Biochemist: The target is bacterial PurS, a subunit of phosphoribosylformylglycinamidine synthase: MWDVLVEVRLHPGIADPQGSTIERSLPTLGFEVVSNVRVGKAMRFSVEAPDEVAARATVEALSARVLANPVLEETIVTLAAAEPAPA

The starting minibinder is: SNPPISEEDLENLATYLLDLFLGPVWERQYYLSEIERLFEDYGGVAEAVREIIEKHRDKFKEEDYEHLERLEEAETAEEIIEVLREVANQ

The predicted pose of the binder on its target:
Amino acid sequence: MWDVLVEVRLHPGIADPQGSTIERSLPTLGFEVVSNVRVGKAMRFSVEAPDEVAARATVEALSARVLANPVLEETIVTLAAAEPAPA
Amino acid sequence: SNPPISEEDLENLATYLLDLFLGPVWERQYYLSEIERLFEDYGGVAEAVREIIEKHRDKFKEEDYEHLERLEEAETAEEIIEVLREVANQ
């Protein structure tokens, strides 16, 4: 069992509508010194795999096909071995 | 008498359209909703969509071409949303 974190970020230069919306609200909230807001996604889940190589391959395929837009976004996959399954 | 789309929101619309067609299927309703919101604020949206499709044509998949042709023929926001709703629901 593997604990997974997938971070999804827009490529540099791609317009970020959510980041823009946040930035437009910031001056009236007192945060005029903040700029270049970029919004991404972080997803956590578990995957069953016999080893880290198999786990990473599964998560990378899932990320490219389901979790992210591969044309606009990059993904960063972090894996950690979970608690040992009961014997 | 809605104003023409701003340059900033034209780029935002491009991101939403590319996400609707090519991005995660579970986010499609969100992208559709945001496009509908932009269309409420602006006029000339059919022309804006055609410009985006022309600029980004090489990013779309062959399976999208029938929908893209319908978008290029659309003259109103309502016609565009009808096509985009089909994309969001497939």

Structural biologist: All structures and outcomes here are a model's predictions, and real binding may differ.

Biochemist: The first variant is P24F+K61S. The binder's loop residue P24 rests against target L67 and A68, while K61, in another loop, has no steady partner. What happens?

Structural biologist: The pair is predicted to be strongly deleterious. The binder can no longer be placed reliably, and this variant alone cannot separate the swaps.

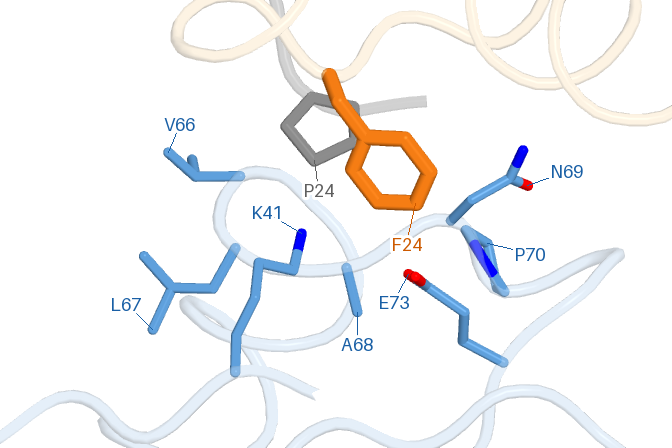
P24F overlaid on the earlier pose, with the old side chain gray, the new one orange and target residues, including L67 and A68, blue. Only one of the repeated predictions is pictured each time, with dashes for its possible hydrogen bonds; the discussion ignores those that don't recur across predictions.

Biochemist: And P24F alone, at that same L67 and A68 contact?

Structural biologist: It is far inferior by the score, again with no dependable pose. The phenyl ring may not fit, or the loop may need proline's rigidity.

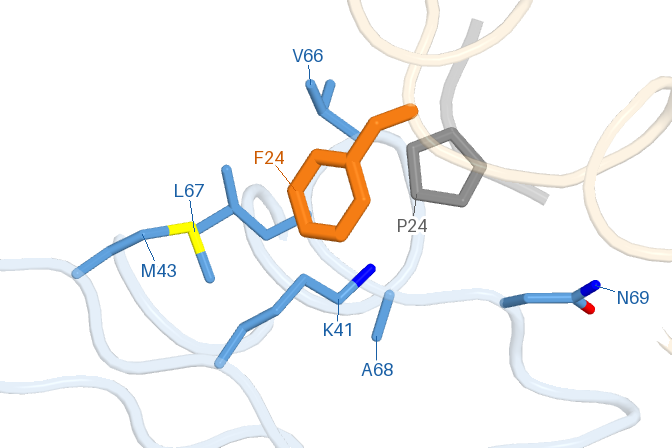
P24F beside target V66, L67, A68 and N69.

Biochemist: What about F39L, in helix 2, where phenylalanine makes no lasting target contact?

Structural biologist: That is predicted to be beneficial and becomes the baseline. Leucine makes no steady contact either, so the interface doesn't explain the gain.

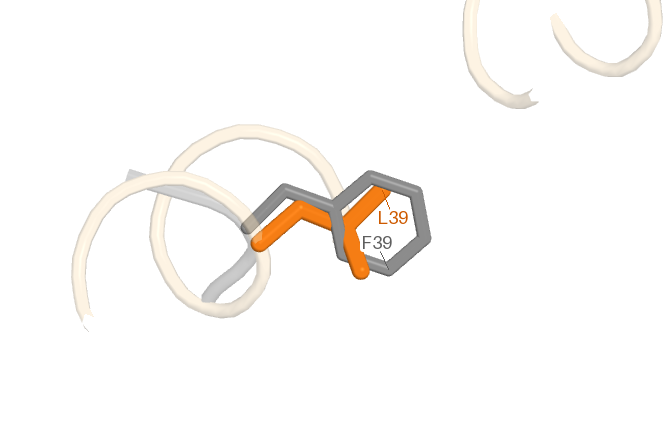
F39L, with no target residue near enough to show.

Biochemist: In helix 1, N12 lies against target P17. How does N12Y fare?

Structural biologist: It is much less likely to bind, by the model, and no convincing complex forms. Perhaps there is too little room for a ring.

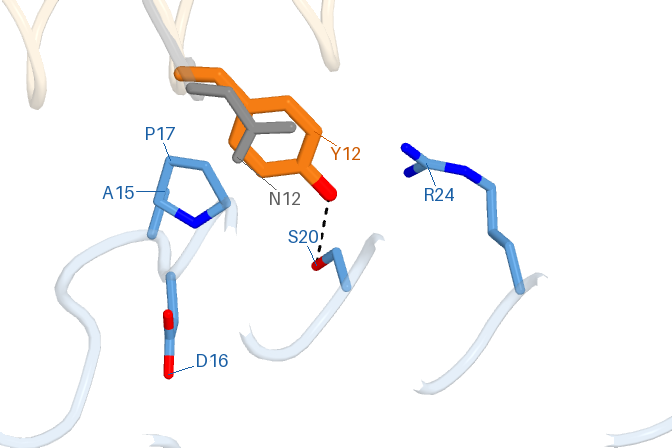
N12Y near target D16, P17 and S20.

Biochemist: Y16N+L22V changes two helix 1 residues, which touch target P17 and V71 respectively. What follows?

Structural biologist: The prediction is strongly deleterious, with the binder's placement uncertain. Both side chains shrink, which could cost nonpolar packing, but either might be responsible.

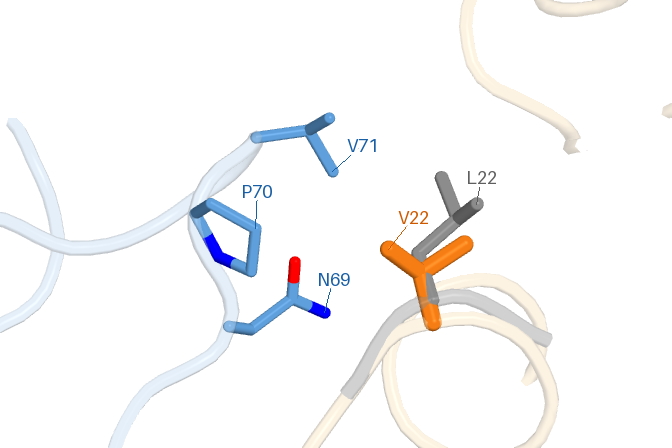
L22V with target N69, P70 and V71.

Biochemist: What does Y16L do at that contact with target P17?

Structural biologist: It is far superior by the score and is carried forward. Leucine still meets P17, and binder N12 gains a hydrogen bond to target S20, although Y30 loses its bond to target Q18 and P24 its contact with target N69. A smaller nonpolar side chain may seat the helix better against the proline ring.

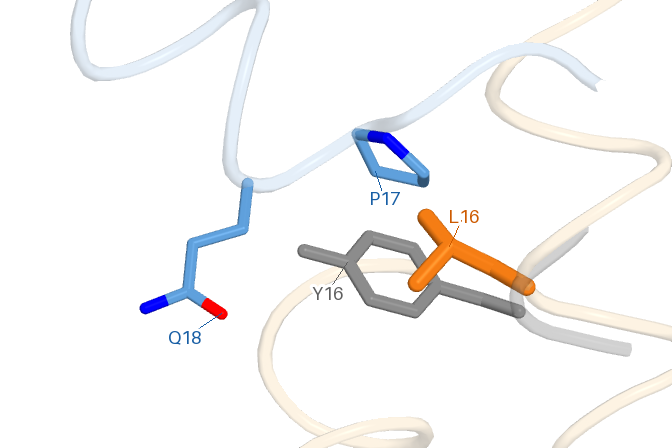
Y16L next to target P17 and Q18.

Biochemist: E27, in helix 2, forms a salt bridge with target K41. What about E27W?

Structural biologist: It is predicted to be neutral, so the baseline keeps glutamate. Tryptophan lies along K41, and binder Y30 regains its hydrogen bond and packing with target Q18, possibly offsetting the lost charge pair.

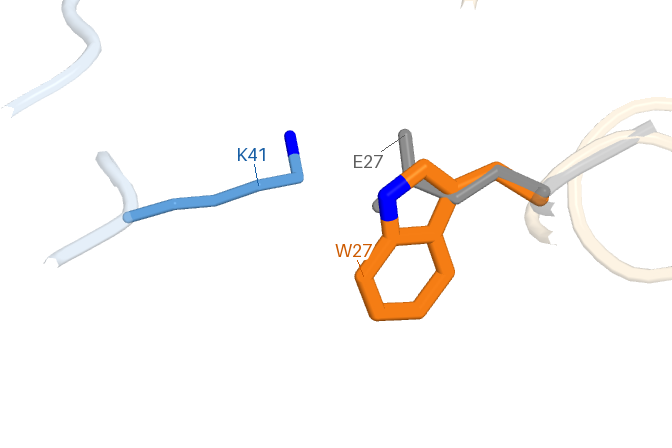
E27W alongside target K41.

Biochemist: D9, in helix 1, has a salt bridge too, with target R24. How does D9N compare?

Structural biologist: By the model, it is less likely to bind. Asparagine only grazes R24, and binder N12 loses its bond to target S20. The negative charge probably helps anchor this end of the helix.

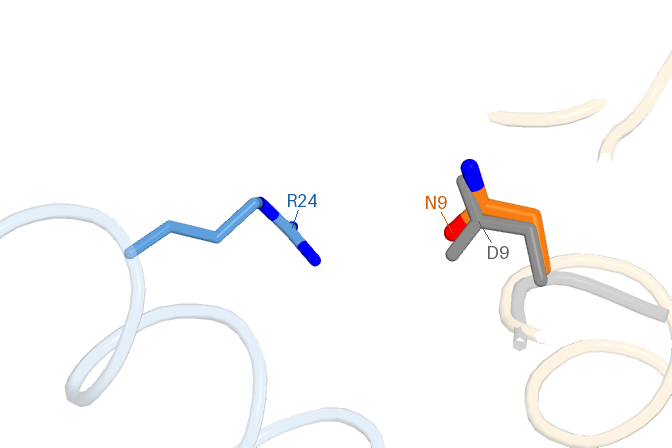
D9N and target R24.

Biochemist: What does P24F do in the current baseline, where the proline touches target A68?

Structural biologist: It is predicted to be strongly deleterious here too. No reliable pose emerges, so the accepted swaps apparently don't make this loop more tolerant.

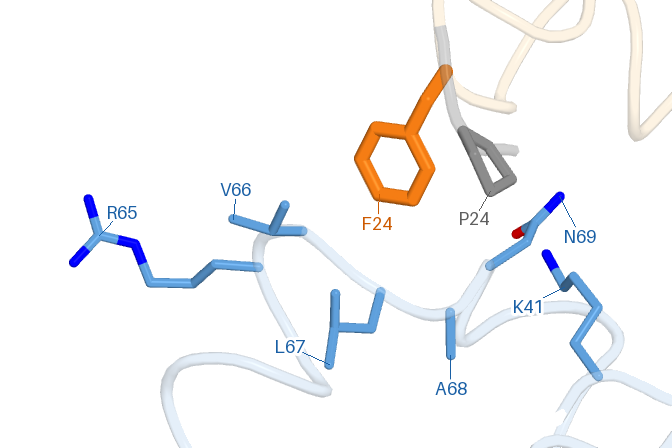
P24F near target V66 through N69.

Biochemist: Binder N12 now touches target P17 and hydrogen-bonds to S20. And N12F?

Structural biologist: That variant is far inferior by the score and has no trustworthy placement. Phenylalanine cannot make the hydrogen bond and, like tyrosine, may be too bulky.

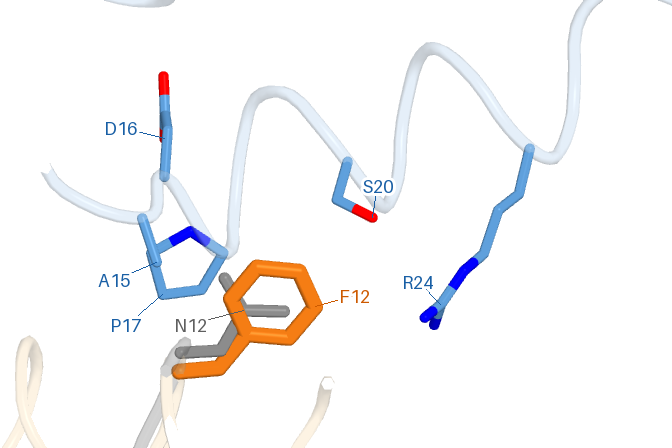
N12F beside target P17 and S20.

Biochemist: Next is L16V+Y30H. L16 sits on target P17, while Y30, in helix 2, only brushes target Q18. What is the result?

Structural biologist: Together they are predicted to be deleterious. Histidine packs against Q18 and hydrogen-bonds to it, and binder T15 and P24 add contacts, but valine scarcely reaches P17. That loss may outweigh the gains, though neither swap is isolated.

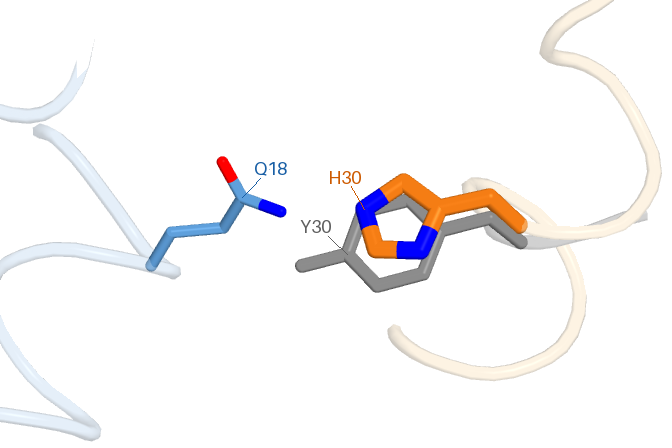
Y30H with target Q18.

Biochemist: In helix 1, D19 hydrogen-bonds to target N69, while V25, in helix 2, has no regular partner. What about D19N+V25A?

Structural biologist: This pair is more likely to bind, by the model, and both swaps join the baseline. Asparagine keeps the bond, and binder P24 adds contacts with target V66 and N69. D19 lies near target E73 in the starting design, so removing its charge may ease repulsion, but V25A could also contribute.

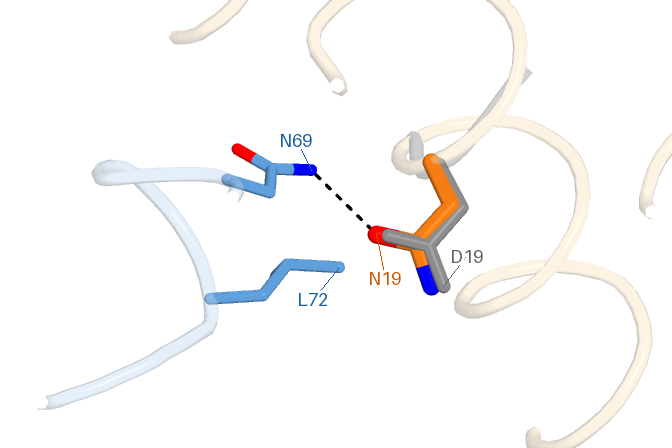
D19N near target N69 and L72.

Biochemist: N12D+L16I alters two residues on target P17, with N12 also bonded to target S20. How does it fare?

Structural biologist: By the score, it is far inferior. Both still touch P17, but the S20 bond disappears. That loss, the new charge or isoleucine's branching close to the backbone could each matter.

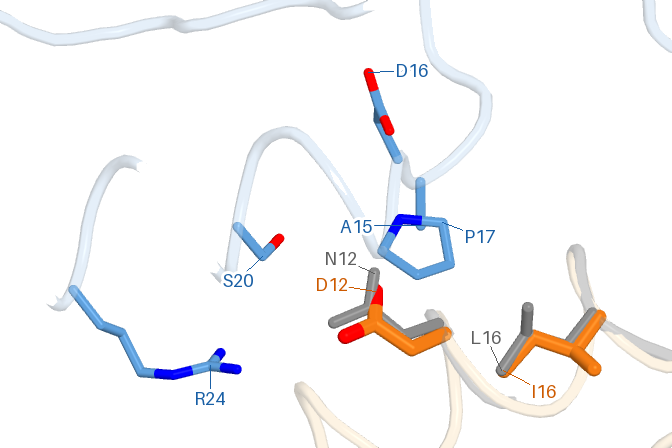
N12D+L16I around target D16, P17 and S20.

Biochemist: In this baseline, Y30 packs against target Q18 and hydrogen-bonds to it. What does Y30D do?

Structural biologist: The prediction is neutral, and tyrosine stays. Aspartate holds no steady contact, suggesting that the Q18 interaction is dispensable.

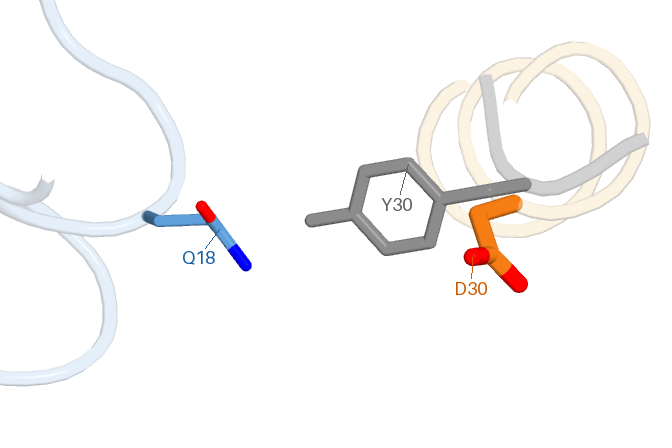
Y30D and target Q18.

Biochemist: And E11D+T15W, in helix 1? E11 just skims target A15, while T15 hydrogen-bonds to that residue's backbone and touches target P17.

Structural biologist: The model makes it much less likely to bind and finds no clear pose. Tryptophan lacks threonine's hydroxyl and may crowd the site, though E11D could share the blame.

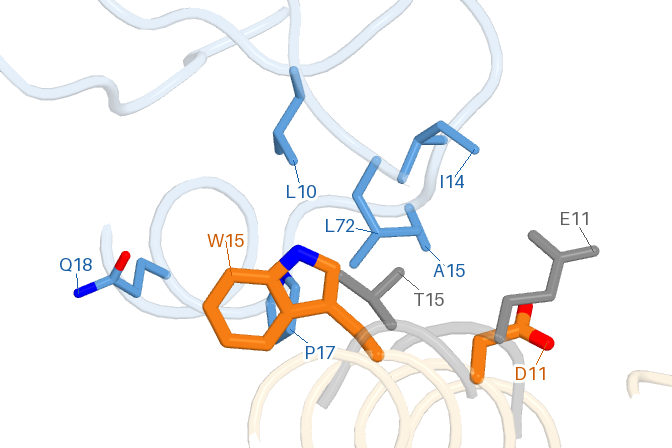
E11D+T15W near target I14, A15 and P17.

Biochemist: Binder P24 now nestles against target V66, L67, A68 and N69. What about P24I?

Structural biologist: It is predicted to be strongly deleterious. Isoleucine retains only L67 and A68. Binder W26 gains contact with L67 but loses its hydrogen bond to the V66 backbone. As with P24F, proline's compact, rigid shape seems hard to replace.

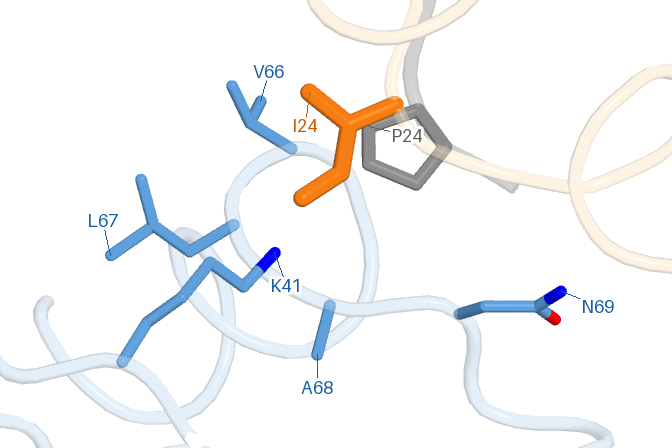
P24I against target V66, L67, A68 and N69.

Biochemist: Binder N19 hydrogen-bonds to target N69. What happens with N19Y?

Structural biologist: It is far inferior by the score. Tyrosine touches target L10, N69, L72 and E73 and hydrogen-bonds to E73, but gives up the bond to N69. Broader contact apparently doesn't make up for that well-placed polar interaction.

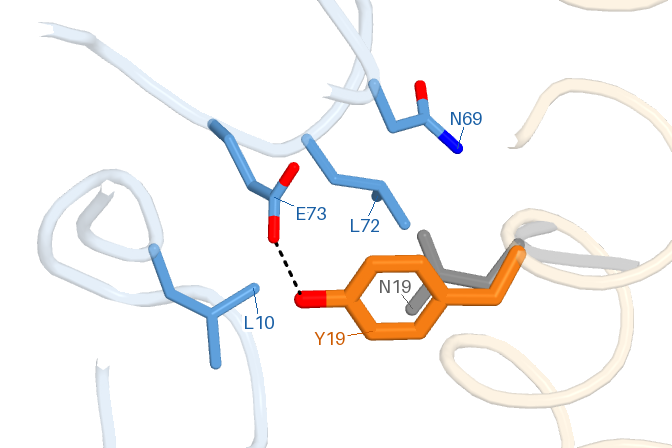
N19Y among target L10, N69, L72 and E73.

Biochemist: Which design is best overall?

Structural biologist: The one carrying Y16L+D19N+V25A+F39L, which is far superior to the start by the score and has a confidently predicted interface: SNPPISEEDLENLATLLLNLFLGPAWERQYYLSEIERLLEDYGGVAEAVREIIEKHRDKFKEEDYEHLERLEEAETAEEIIEVLREVANQ

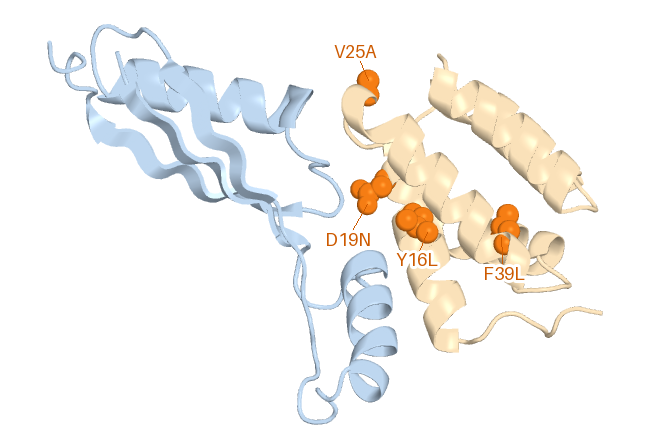
The final complex, with the target pale blue, the binder pale orange and side chains changed from the start as orange spheres.

Biochemist: So what does this target want from a binder?

Structural biologist: The predictions favor modestly sized side chains around target P17: leucine at binder position 16 for packing, asparagine at 12 bonding to target S20, and probably threonine at 15 bonding to the target's A15 backbone. They also favor an acid at 9, facing target R24.

Along target V66 to N69, they favor proline at binder position 24, with W26 bonding to the target backbone, and a small hydrogen-bonding residue at 19, possibly best uncharged. Binder L18 and L22 supply nonpolar contact with target L72 and V71, though neither is varied alone. Positions 27 and 30 appear more forgiving.

The changes to avoid, by the model, are aromatic rings at 12, 19 and 24, isoleucine at 24 and loss of the charge at 9. Asparagine, valine or isoleucine at 16 and tryptophan at 15 also look unfavorable, but that evidence comes only from paired swaps.